The target was the DNA repair protein RecO from Verrucomicrobiae.

Target sequence: MNKCQGIIIRRIPLTETSLIVTWCTIEHGILKTVAKGARRPKSPFFGKIDLFFDAEFEIARSKKSDLHSLRDIAIINTRSKIRESYQKTLAASYFVELINKVSEPESPIRSIYELLIRALNFLEKSNPTQRAVLHFEKEITSDLGILDPEKLPVETLSEMYNLPKMRTDLIEFINKQNKGSDS

Starting minibinder: MRRRNSRSYRRLRRRLRRYRRRFLRRLARRGEPEENELSLEEFEQALDVLEDMYEEEGDSVFDDLEE

Every structure and binding effect described here was computed rather than measured.

The first step, E to L at position 56 with V to A at position 61, was flagged as probably indistinguishable from the starting design, which remained the parent. Binder E56 lost its salt bridge to target R71, and position 61 its glancing contact with target K36. Neither seemed essential, though new packing on K36 by binder L50 and Y54 may have compensated.

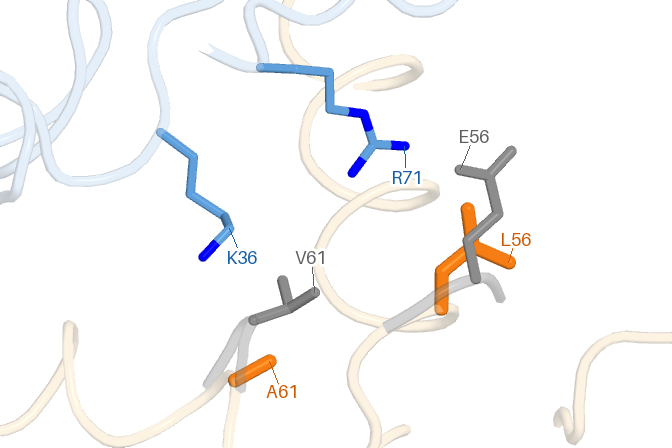
Positions 56 (E to L) and 61 (V to A), with old side chains gray, new ones orange, and target K36 and R71 blue. Here and below, any dashes link polar atoms that lie close in one sampled model; the discussion ignores those that don't recur across predictions.

With E to K at position 35 and V to M at position 49, affinity declined in silico. Binder E35 had paired with target K101, and V49 had rested against target V34, L67 and S69. The variant could not be placed reliably, leaving the cause unclear.

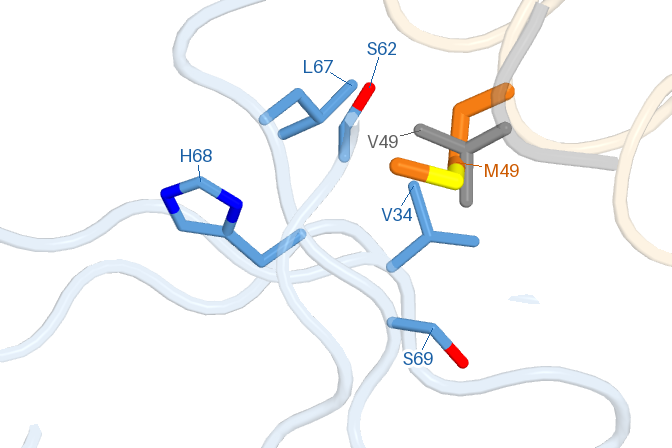
V to M at position 49, with target V34, L67 and S69.

There was reason to expect weaker binding from E to V at position 35 with A to L at position 46. This removed the charge facing target K101 and enlarged the residue against target L14 and I20, but the modelled complex was too uncertain to implicate either substitution.

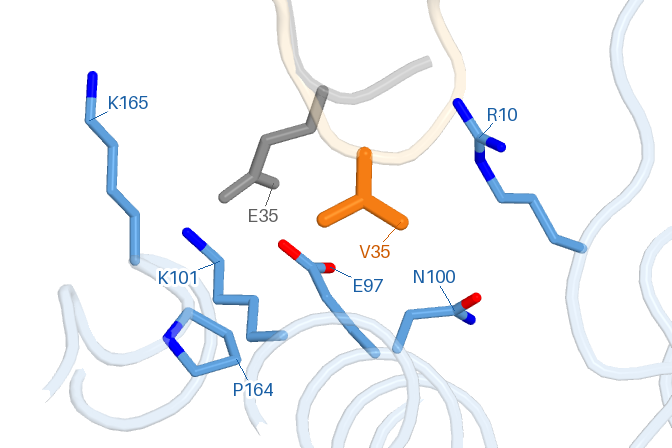
E to V at position 35, with target R10, E97 and K101.

E to W at position 42 was expected to leave binding as it was. This helix 2 residue traded salt bridges with target R10 and K32 for packing on target K32, D66 and L67. The broad ring may have made up for the lost charge pairing.

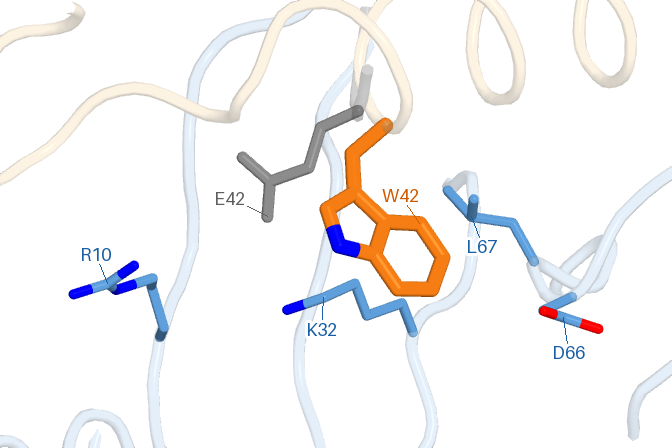
E to W at position 42, with target R10, K32, D66 and L67.

With L to Y at position 50, predicted recognition of the target was far better, and this variant became the parent. Both side chains lay against target L14 from helix 2. Binder D52 and D64 gained hydrogen bonds to target S62 and T15 respectively, and binder M53 reached target V34, although helix 1 lost its polar contacts with target E16. The larger ring may have seated the binder more favorably.

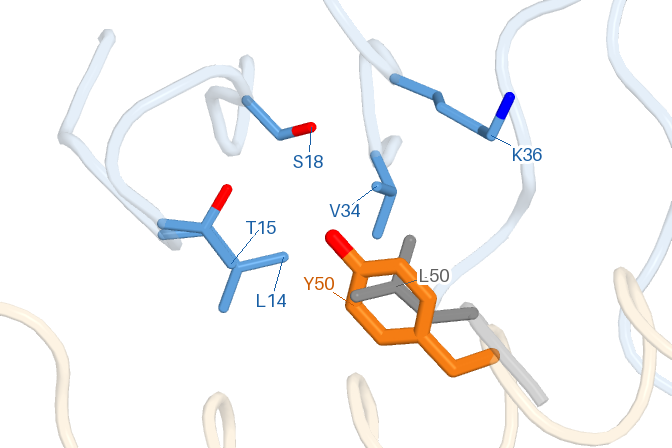
L to Y at position 50, with target L14, T15, S18, V34 and K36.

For D to I at position 48, the expectation was much weaker binding than the parent's. Isoleucine still touched target K64, but the binder shifted, losing its salt bridge to target K101 and hydrogen bond to target S62. An acid plausibly suited the neighboring lysine better than a branched hydrocarbon did.

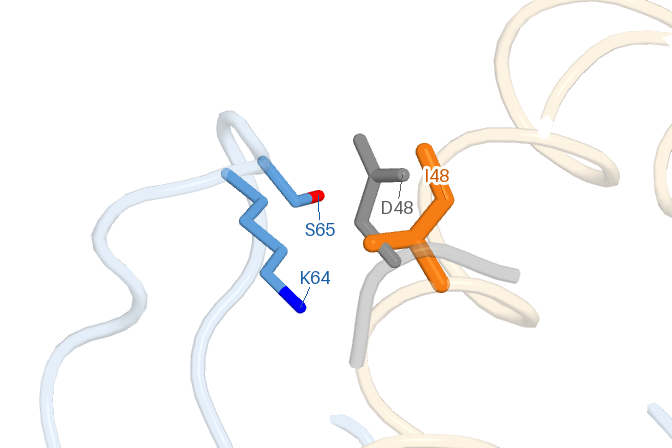
D to I at position 48, with target K64 and S65.

A to K at position 46 was flagged as probably binding far more loosely than the parent. Alanine had sat against target L14; lysine also hydrogen-bonded to that residue's backbone and reached target T15. The binder moved, however, and its V49 left target V34 and L67, suggesting too little room for a long side chain.

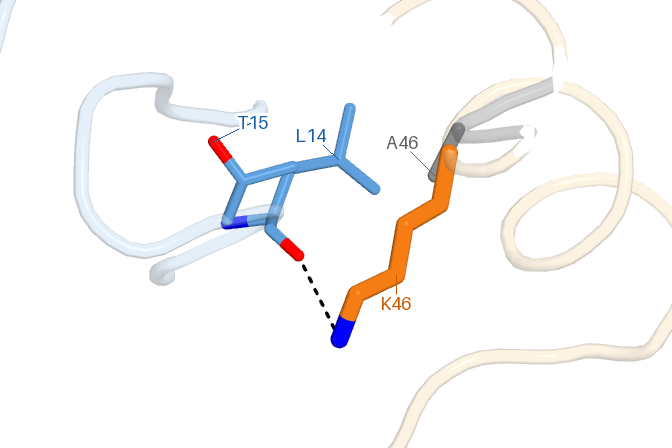
A to K at position 46, with target L14 and T15 and the old binder overlaid on the new pose.

With Y to F at position 19 and L to P at position 38, computed affinity improved, and both substitutions were carried forward. In helix 1, F19 kept its contact with target T15 and added L14, a reasonable partner for a wholly nonpolar ring. In the binder's loop, P38 retained target I12 and I20 but released L14. Binder V49 also gained target H68 and S69. This step alone could not divide the credit.

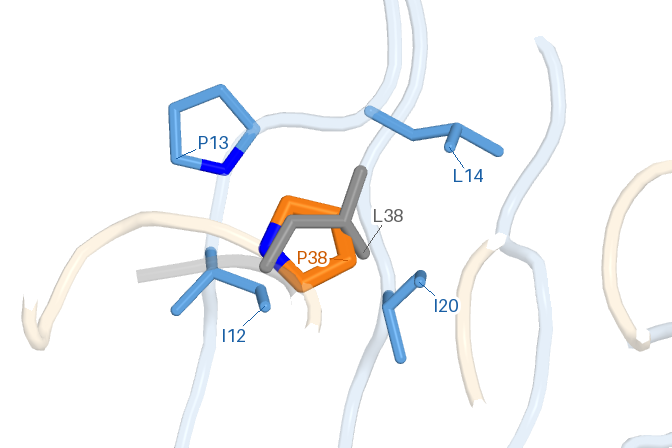
L to P at position 38, with target I12, P13, L14 and I20.

E to Y at position 55 with D to L at position 64 gave reason to expect weaker binding. Tyrosine found no lasting contact to replace the salt bridge with target K63. In helix 3, D64 had hydrogen-bonded to target T15, T17 and S18; leucine managed only a backbone bond to T17 while still touching target K36. Either polar loss could have mattered.

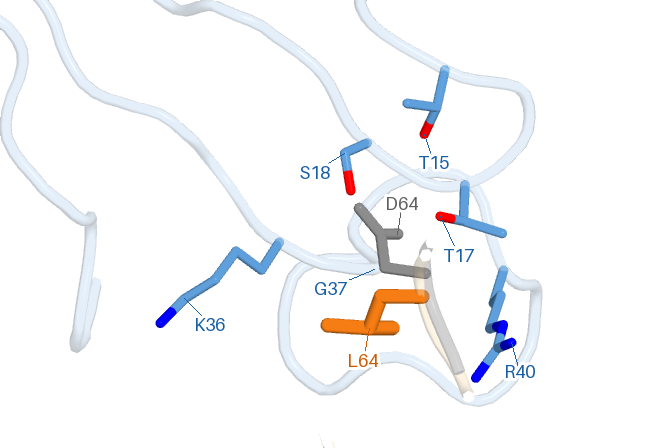
D to L at position 64, with target T15, T17, S18 and K36.

A to L at position 46 with D to L at position 64 was expected to weaken binding greatly. Binder L64 again lacked the bonds to target T15 and S18. Binder L46 reached target V34 as well as L14, but binder F19 came off L14. Crowding at position 46 would fit the earlier leucine and lysine results, though it was not isolated here.

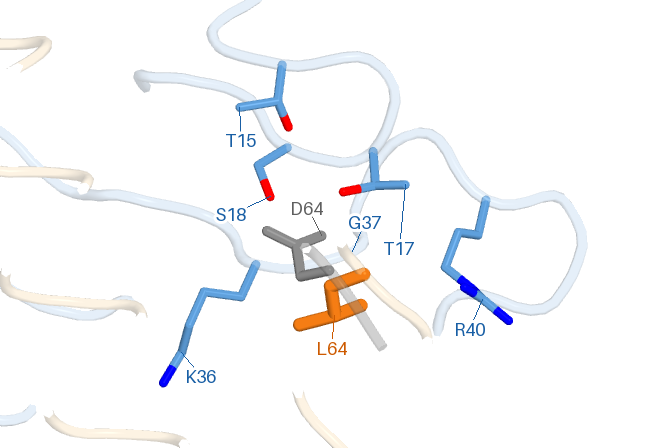
D to L at position 64, with target T15, T17, S18, K36 and R40.

With E to Q at position 37 and E to D at position 57, modelled recognition was much poorer. Binder Q37 preserved the backbone hydrogen bond to target R10, while the shorter acid at 57 switched from target K36 to R71. Losing the K36 pairing may have been costly, but the substitutions were not tested separately.

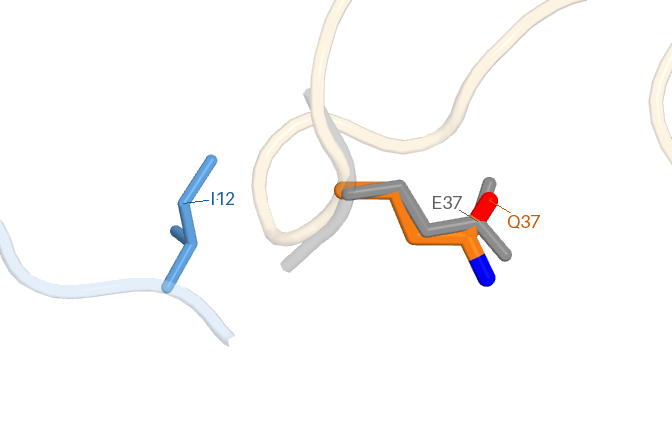
E to Q at position 37, with target I12.

For E to W at position 37, binding was expected to be on par with the parent's. The binder's loop gave up this backbone bond to target R10, and tryptophan only grazed target R10 and I12. New packing by binder F23 on target P13, L14 and T15 may have offset the loss.

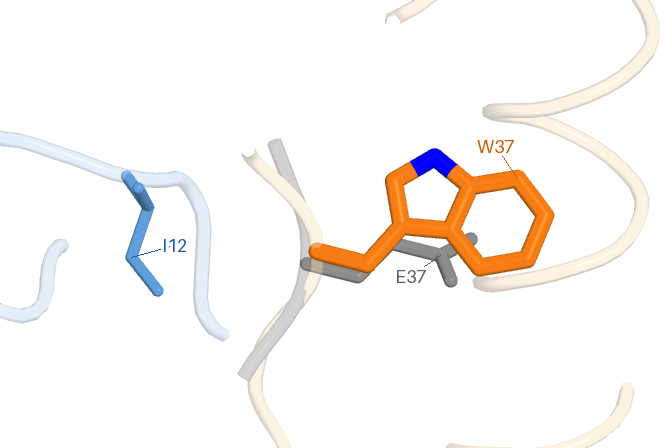
E to W at position 37, with target I12.

M to V at position 53 with D to W at position 64 was flagged as probably much looser than the parent. Valine still met target K36 but no longer reached V34. Tryptophan lay against target K36 and G37 without bonding to T15 or S18, and binder E57 lost its salt bridge to K36. Shorter reach and lost polar contacts could both have contributed.

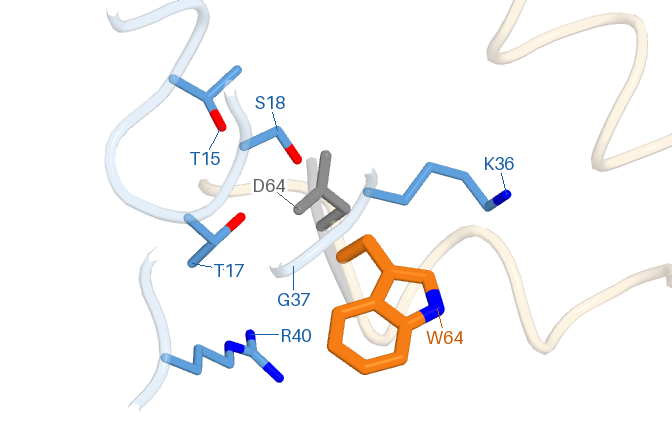
D to W at position 64, with target T15, T17, S18, K36 and G37.

In silico, M to R at position 1 with P to L at position 38 roughly matched the parent's affinity, so neither was kept. Position 1 had no stable target contact either way, and the restored leucine touched target I12 and L14 instead of I12 and I20. Proline thus appeared dispensable, pointing indirectly to binder F19 as the source of the earlier gain.

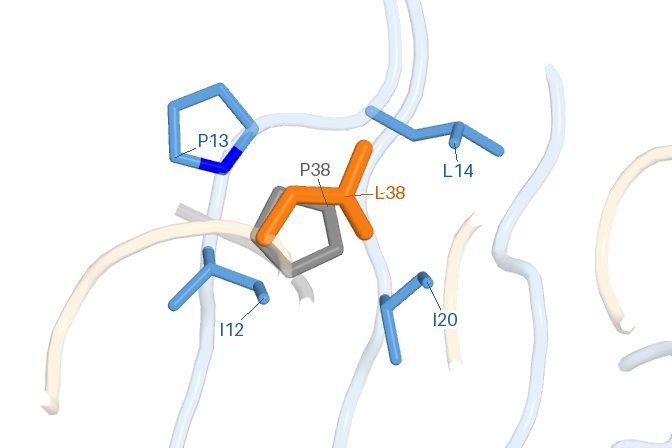
P to L at position 38, with target I12, P13, L14 and I20.

There was reason to expect E to R at position 37 with D to E at position 64 to make binding weaker. Binder R37 kept the backbone bond to target R10. Binder E64 bonded to target S18 but not T15 or T17, hinting that aspartate's length mattered beyond its charge, although arginine may also have contributed.

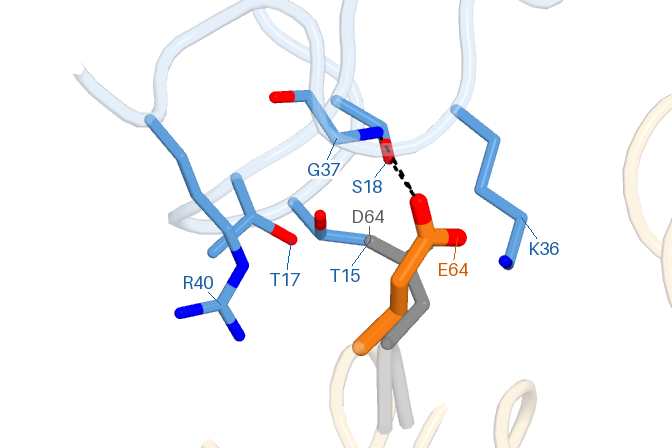
D to E at position 64, with target T15, T17, S18 and K36.

E to F at position 42 was expected to weaken binding sharply. Phenylalanine stayed against target K32, but the salt bridges to target R10 and K32 disappeared, as did the backbone bond from binder E37 to R10. Tryptophan had tolerated the same losses in an earlier parent, perhaps because it also reached target D66 and L67.

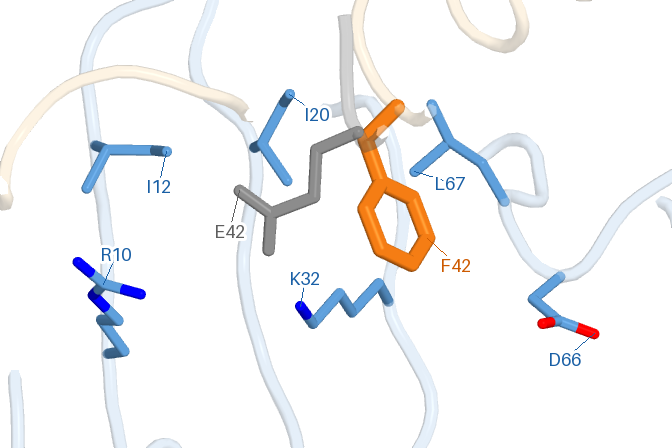
E to F at position 42, with target R10, K32, D66 and L67.

The best design combined Y to F at position 19, L to P at position 38 and L to Y at position 50. It was predicted to bind far better than the start, with a confidently modelled interface.

Final sequence: MRRRNSRSYRRLRRRLRRFRRRFLRRLARRGEPEENEPSLEEFEQALDVYEDMYEEEGDSVFDDLEE

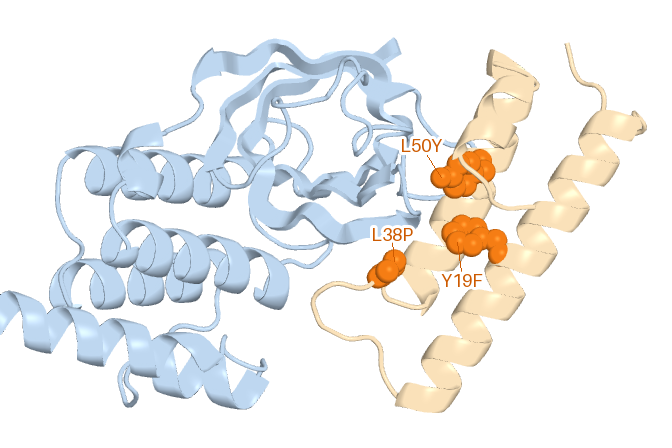
The whole final complex, with the target pale blue, the binder pale orange and the substituted side chains as orange spheres.

The predictions favored nonpolar packing around target L14 and V34, bordered by polar contacts. On the binder, that meant tyrosine at 50 above all, probably phenylalanine at 19, a small alanine at 46, and proline or leucine at 38. Binder V49 and M53 completed this packing, while D64 bonded to target T15, T17 and S18, and binder E35, E55 and E57 met target lysines. All looked worth retaining, though they were changed only in paired substitutions. The predictions also favored aspartate over isoleucine at 48 and glutamate at 42, where tryptophan was tolerated but phenylalanine was not. They argued against bulk at 46, and against every variant that replaced the aspartate at 64.